Nanobody design against Methylacidimicrobium coenzyme PQQ synthesis protein D

Target sequence: MDIAKRERLERAGEAVSTEIDGAIVILQTEDGIYYQLDGVGRRIWELLEEPASLEALVSALVAEFEVDKNRCLADTEALLGELLERRLVRRVGDFR

Starting nanobody (VHH): QVQLVESGGGLVQAGGSLTLSCVASGRTFSTYAMGWFRQAPGKEREFVAAISARTGLKNYADSVKGRFTISRDDAKNTVYLQMNSLKPEETAVYYCAALGGGSNYPEPEVYDYWGQGTQVTVSS

Computed backbone of the complex, before any changes:
Amino acid sequence: MDIAKRERLERAGEAVSTEIDGAIVILQTEDGIYYQLDGVGRRIWELLEEPASLEALVSALVAEFEVDKNRCLADTEALLGELLERRLVRRVGDFR
Amino acid sequence: QVQLVESGGGLVQAGGSLTLSCVASGRTFSTYAMGWFRQAPGKEREFVAAISARTGLKNYADSVKGRFTISRDDAKNTVYLQMNSLKPEETAVYYCAALGGGSNYPEPEVYDYWGQGTQVTVSS
């Protein structure tokens, strides 16, 4: 799933989360399915407490970690795509 | 095109622990979502746990949440299932499965490749 670099994403209102044993557990309240993220995925979820774009997330992660930017971009895009598919994240509506 | 081989099954006392392993042959393990399913005699195959490729997003059946942990090691082409606090009703053949596209799902019908299974027997 392609995500435009400046397109802002946000946690879906139907995705409620909590921390358990160092991981983020997310309940999608519409279908009752639980998901779990740890490591870098947990950090991306934390950064999405406020709406953010792929570009902004990658910039924050590169600034916080000594990681290759291209790898970080690919991994972050993959996770955001999966979070969108599962309705844990949504695109911010029309901002015009 | 992908062969999956489970190991680590056996007999364990209720309340005990067991680690299952599933080794994949093939070059594309790192791009597959991996799952564990189980089937007791006379029952339908049941979802246990799954892990997405790359992202590491995990999904667990409600019945095992907090007791089972799925993980993967792409360098070894292996997915693991750590099972703690085992119950007798978890006696079953446990199957490893792989799904192209990288996202995991609880439905067994979507998985492309399956192992032959490993027996887990939980005694009281």
């Amino acid at each position: 799933m392609d995500i435009a670099k400046r397109e802002r994403l946000e946690r879906a209102g139907e995705a409620v989360s909590t921390e358990i044993d160092g991981a983020i557990v997310i309940l999608q309240t519409e279908d009752g399915i639980y998901y779990q993220l740890d490591g870098v995925g947990r950090r991306i979820w934390e950064l999405l407490e406020e709406p953010a774009s792929l570009e902004a997330l990658v910039s924050a992660l590169v600034a916080e970690f000594e990681v290759d930017k291209n790898r970080c971009l690919a991994d972050t895009e993959a996770l955001l795509g999966e979070l969108l598919e599962r309705r844990l994240v949504r695109r911010v509506g029309d901002f015009r | 095109q992908v062969q999956l081989v489970e190991s680590g099954g056996g007999l364990v006392q209720a309340g005990g622990s067991l680690t299952l392993s599933c080794v994949a042959s093939g070059r594309t393990f790192s791009t597959y979502a991996m799952g564990w399913f189980r089937q007791a005699p006379g029952k339908e195959r049941e979802f246990v746990a799954a892990i997405s490729a790359r992202t590491g997003l995990k999904n667990y059946a409600d019945s095992v949440k907090g007791r089972f942990t799925i993980s993967r090691d792409d360098a070894k082409n292996t997915v693991y299932l750590q099972m703690n606090s085992l119950k007798p009703e978890e006696t079953a053949v446990y199957y490893c499965a792989a799904l192209g596209g990288g996202s995991n799902y609880p439905e067994p019908e979507v998985y492309d490749y399956w192992g032959q299974g490993t027996q887990v027997t939980v005694s009281s």

The site on coenzyme PQQ synthesis protein D combines a strand around Tyr34 to Leu37 with a helix bearing Asp75, Glu82, Glu85 and Arg86. The starting binder lays CDR2 against both, while CDR3 reaches the target's Glu85 and Arg86. Numbering runs sequentially along each chain and follows no antibody scheme. All structures and changes in binding described here come from computation, not measurement.

Trial 1. L57Y replaces a CDR2 leucine nestled among target Tyr35, Leu37, Glu82 and Arg86. Predicted affinity falls relative to the starting design, and the variant has no reliable placement. The space between strand and helix is probably too tight for a rigid aromatic ring.

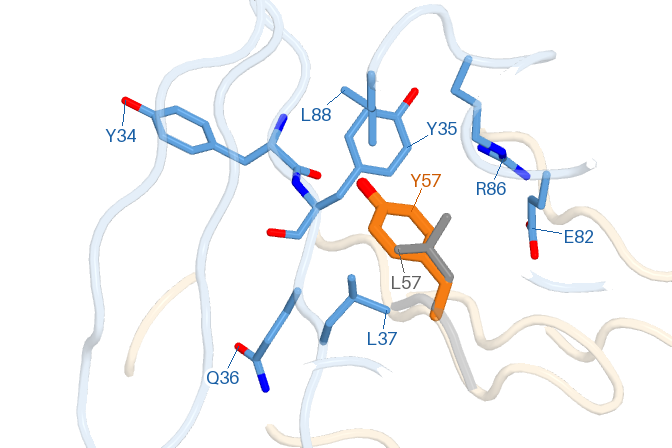
L57Y laid onto the earlier pose, with the old side chain gray, the new one orange and target residues including Tyr35, Leu37 and Glu82 blue. In every panel, a dashed line is a polar contact in that particular model; the text follows the consensus of the predictions, so the two can differ.

Trial 2. N59F changes a CDR2 asparagine that only grazes target Ile33 and Tyr34. The modelled interface improves, and this becomes the running best. Phe59 lies against target Ile33, Tyr35 and Arg86, and binder Asp62 gains a hydrogen bond to target Tyr34. The added nonpolar contact seems to outweigh the losses, which include the salt bridge from binder Arg54 to target Asp75.

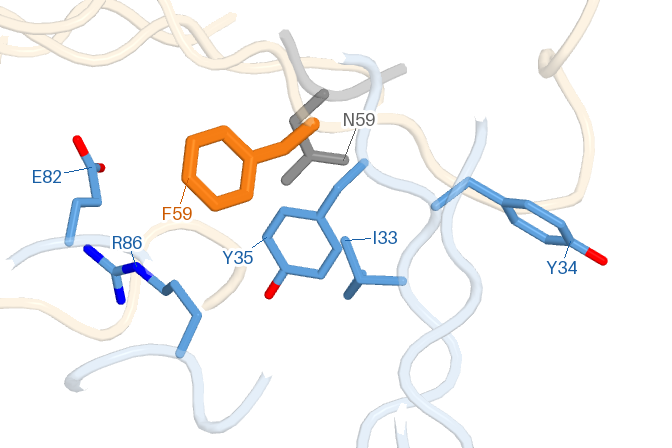
N59F beside target Ile33, Tyr34, Tyr35 and Arg86.

Trial 3. T55K puts lysine in place of a CDR2 threonine that rests on target Ala78 and Leu79 and hydrogen-bonds to Glu82. Computed binding goes down sharply, leaving no trustworthy pose. Although the helix is acidic, a charge may be poorly accommodated against this nonpolar patch.

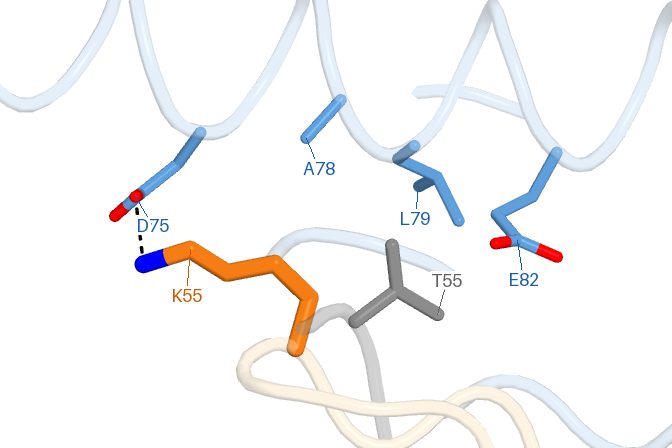
T55K with target Asp75, Ala78, Leu79 and Glu82.

Trial 4. K58T alters the CDR2 residue whose backbone hydrogen-bonds to that of target Gln36. The replacement is predicted to be severely damaging. No dependable complex emerges, and a backbone contact does not explain why the side chain matters. Lysine's charge may contribute, since it pairs with target Asp38 in the starting design.

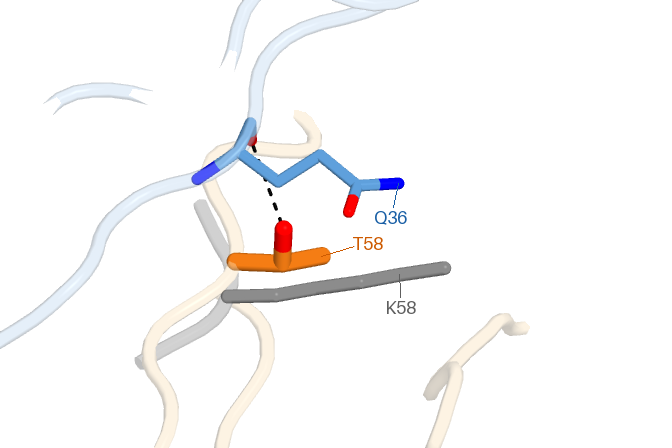
K58T opposite target Gln36.

Trial 5. T55Y exchanges the threonine on target Ala78, Leu79 and Glu82 for a large aromatic residue. This is predicted to be tolerated, with binding about level, so the running best keeps Thr55. Tyr55 reaches target Val40, Ile44, Asp75, Thr76 and Leu79, and binder Arg54 regains its salt bridge to Asp75. These gains plausibly offset the lost hydrogen bond to target Glu82.

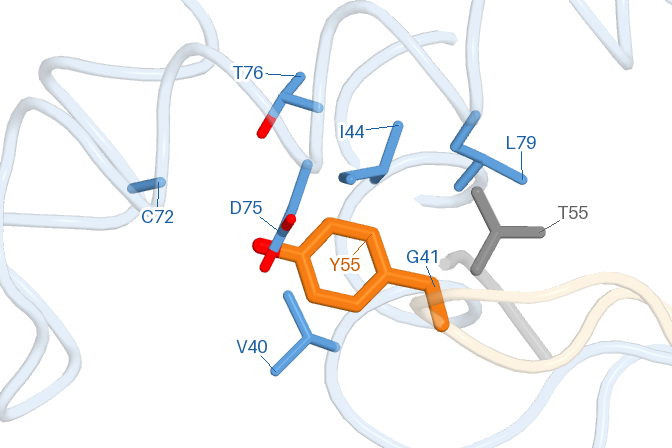
T55Y, with the old binder laid onto the new pose, near target Val40, Ile44, Asp75 and Leu79.

Trial 6. L57M changes the leucine against target Tyr35, Leu37 and Glu82, while N104S shortens a CDR3 residue that brushes target Arg86. Together they are predicted to boost binding, and both are carried forward. Met57 keeps the same partners, Ser104 skims target Glu82, and binder Tyr105 moves its hydrogen bond from target Glu82 to Glu85. Binder Ser103 loses its bonds to target Glu85 and Arg86. Flexible methionine may fit where tyrosine does not, but neither replacement can be credited alone.

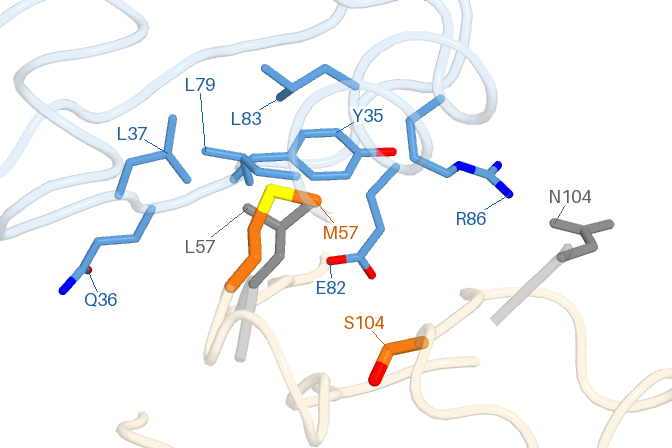
L57M and N104S among target Tyr35, Leu37, Glu82 and Arg86.

Trial 7. R54E reverses the charge of a CDR2 residue lying on target Ala78, and P106Y replaces a CDR3 proline against target Ile33 and Arg86. The modelled interface deteriorates. The binder sits differently, with Glu54 hydrogen-bonded to the backbone of target Asp68 and Tyr106 lacking a consistent partner. Repulsion from the acidic helix or loss of the proline's fit could drive the shift.

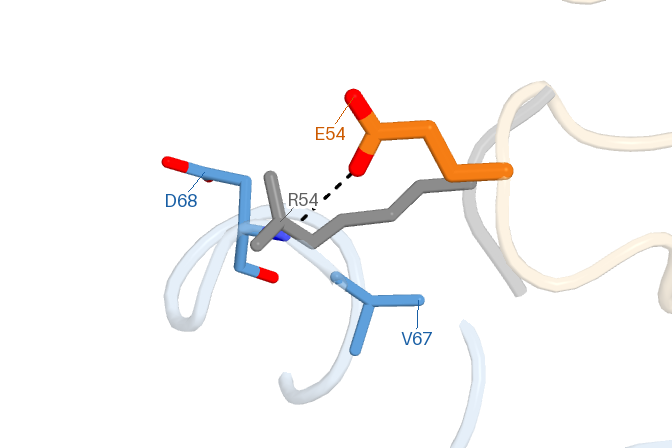
R54E, with the old binder laid onto the new pose, near target Val67 and Asp68.

Trial 8. Y105F removes the CDR3 hydroxyl that bonds to target Glu85, and P106K replaces the proline on target Ile33 and Arg86. Predicted affinity falls steeply, and the binder cannot be placed with confidence. The missing hydrogen bond and a positive charge beside the target's arginine are both plausible causes.

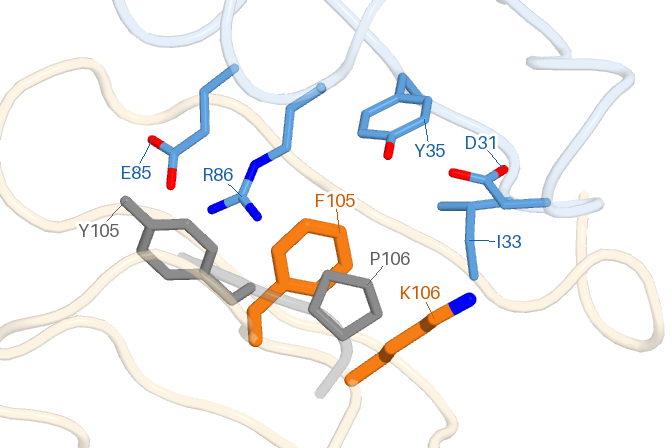
Y105F and P106K with target Ile33, Glu85 and Arg86.

Trial 9. R54W and K58Q remove two positive charges from CDR2, at residues that respectively touch target Ala78 and pair with the backbone of Gln36. The combination is predicted to diminish binding greatly. There is no credible pose to inspect, but weaker attraction to an acidic target is a reasonable guess.

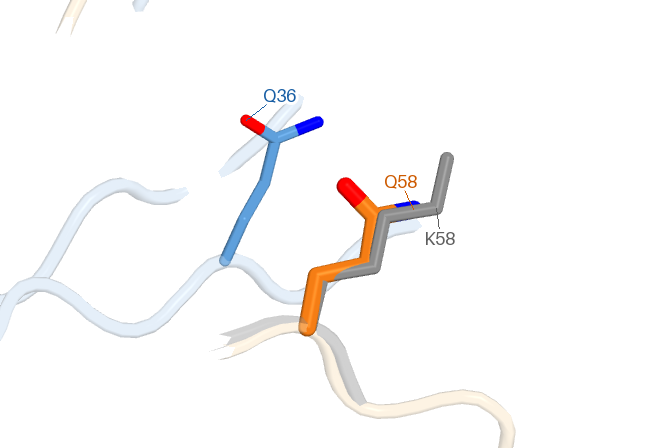
K58Q next to target Gln36.

Trial 10. S52K and T55D replace two CDR2 residues that hydrogen-bond to target Glu82, the threonine also covering Ala78 and Leu79. Computed binding goes far down, with no settled arrangement of the two proteins. Asp55 would likely repel the glutamate, and Lys52 may be too long to stand in for serine.

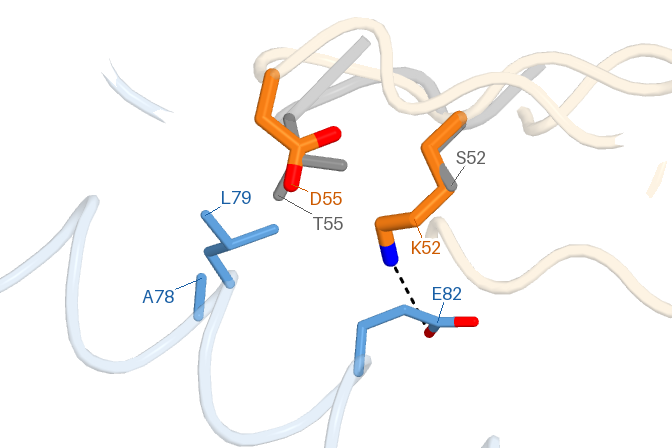
S52K and T55D by target Ala78, Leu79 and Glu82.

Trial 11. S103N enlarges a CDR3 serine in faint contact with target Glu82, while P106Y changes the proline on target Ile33 and Arg86. Predicted affinity falls. Asn103 meets target Glu85 and makes a backbone hydrogen bond with Arg86, and binder Arg54 forms a salt bridge with Glu85. However, Tyr106 retains only target Ile33, and binder Tyr105 loses its bond to Glu85, which may cost more than the new contacts supply.

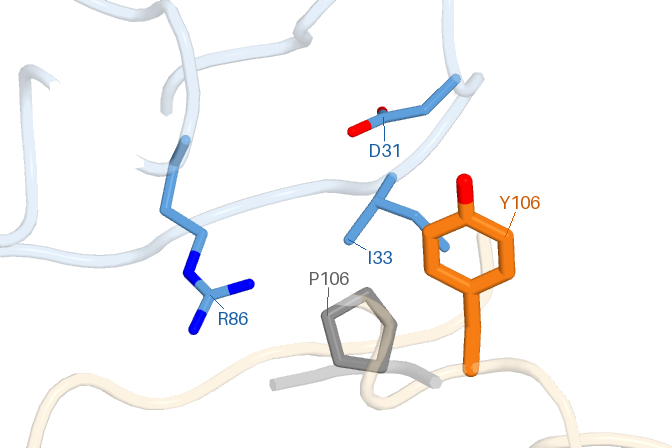
P106Y near target Asp31, Ile33 and Arg86.

Trial 12. R54W replaces the arginine on target Ala78, and S103R introduces one where serine hardly reaches target Glu82. The pair is predicted to be highly damaging and yields no reliable complex. Either bulky newcomer might crowd the helix, though their effects cannot be separated.

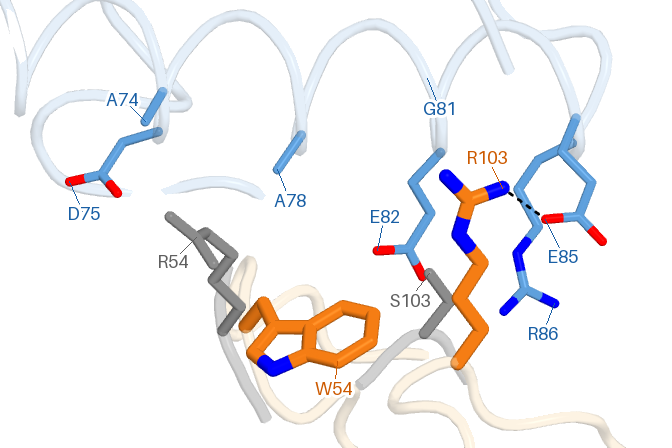
R54W and S103R along target Asp75, Ala78, Glu82 and Glu85.

Trial 13. S52R offers target Glu82 an arginine instead of its serine hydrogen-bond partner. The modelled interface deteriorates badly, and the pose becomes uncertain. Opposite charges are not enough here, probably because the position has room only for a short side chain.

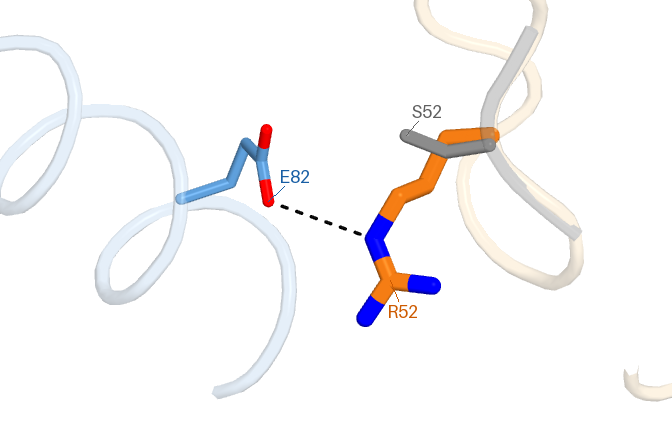
S52R facing target Glu82.

Trial 14. Y105S trims the tyrosine that lies on and bonds to target Glu85, and P106R replaces the proline against target Ile33 and Arg86. Computed binding goes down heavily, without a convincing pose. Serine probably cannot span the gap to the glutamate, while arginine may loosen the loop and repel target Arg86.

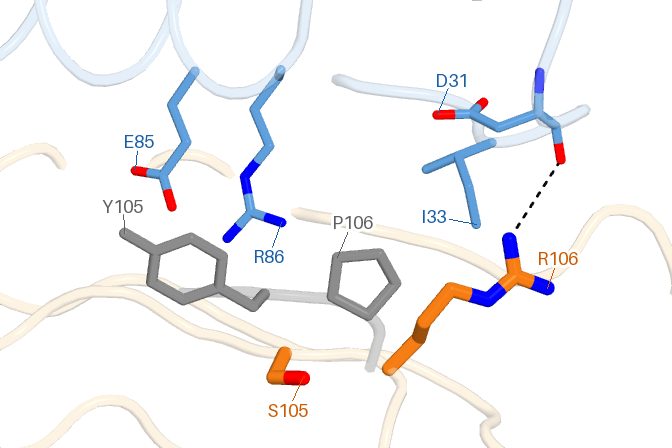
Y105S and P106R beside target Ile33, Glu85 and Arg86.

Trial 15. S104I changes the serine that skims target Glu82, and Y105D changes the tyrosine bonded to target Glu85. A large fall in predicted affinity follows, and the new contacts cannot be assigned. Setting aspartate against glutamate is a likely penalty, although the isoleucine may contribute.

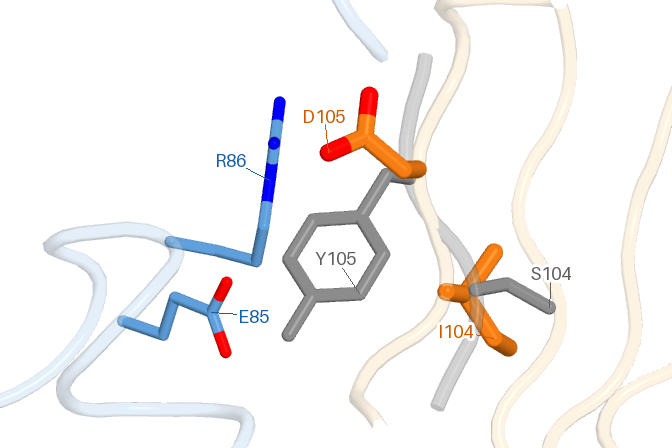
S104I and Y105D with target Glu85 and Arg86.

Trial 16. F59A cuts the ring lying against target Ile33, Tyr35 and Arg86 back to a methyl group. This is predicted to boost binding greatly and gives a new running best. Ala59 touches only target Tyr35, while binder Tyr105 now also rests on target Arg86. Since phenylalanine earlier beats asparagine, the position may prefer nonpolar character, with a small side chain letting its neighbours settle better. The contacts alone do not explain the size of the gain.

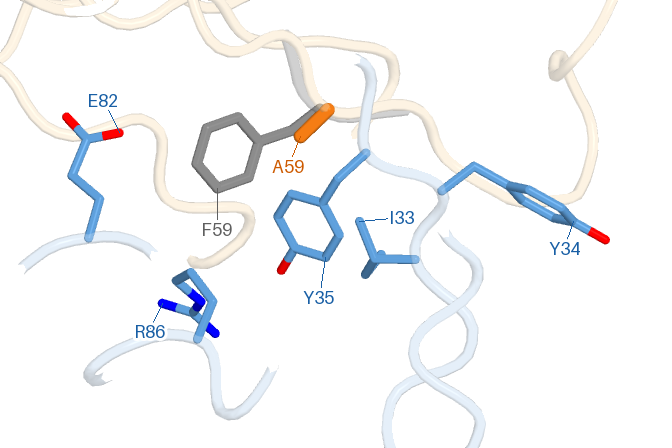
F59A beside target Ile33, Tyr35 and Arg86.

Trial 17. G102D and S104E add acids at CDR3 positions that lightly touch target Glu82 and Arg86, respectively. Computed binding goes down, and neither is kept. Asp102 finds no stable partner, and Glu104 still only grazes the arginine. Extra negative charge near the acidic helix, or the loss of glycine's flexibility, may be responsible.

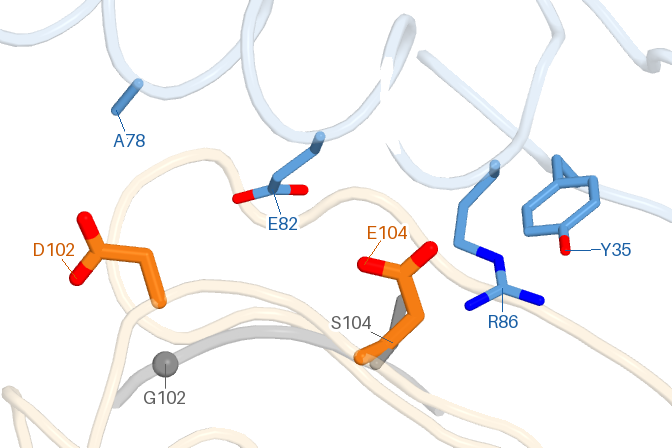
G102D and S104E near target Glu82 and Arg86.

The overall best design comes from trial 16. It carries L57M, N59A and N104S, and its predicted binding is far better than that of the start, with a confidently modelled interface.

Final nanobody: QVQLVESGGGLVQAGGSLTLSCVASGRTFSTYAMGWFRQAPGKEREFVAAISARTGMKAYADSVKGRFTISRDDAKNTVYLQMNSLKPEETAVYYCAALGGGSSYPEPEVYDYWGQGTQVTVSS

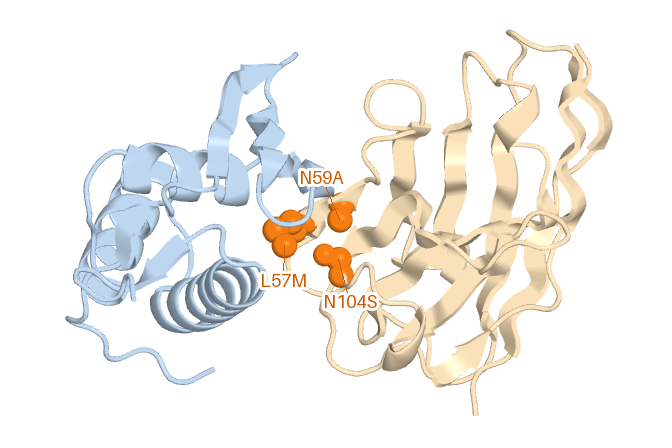
The final complex, with the target pale blue, the binder pale orange and side chains that differ from the start as orange spheres.

The predictions favor a binder that holds both strand and helix. Along the strand, binder Lys58 and Tyr60 pair backbone to backbone with target Gln36 and Tyr34, while framework Phe47, Asp62 and Lys65 cover target Ile33 and Tyr34. Lysine is preferred to threonine at binder position 58, and small, nonpolar alanine does best at 59. Position 57 suits leucine or methionine rather than tyrosine, though methionine's advantage is seen only together with Ser104.

On the helix, the predictions favor short hydroxyl side chains at binder positions 52 and 55 to engage target Glu82, with tyrosine an even trade at 55. They also favor keeping binder Arg54 on target Ala78, Tyr105 on Glu85 and Pro106 on Ile33 and Arg86, although that evidence comes only from paired replacements. Binder Glu107 adds a salt bridge to target Arg86. The changes to avoid are long positive side chains at 52 and 55 and, less certainly, new acids facing the helix or bulky replacements for Pro106.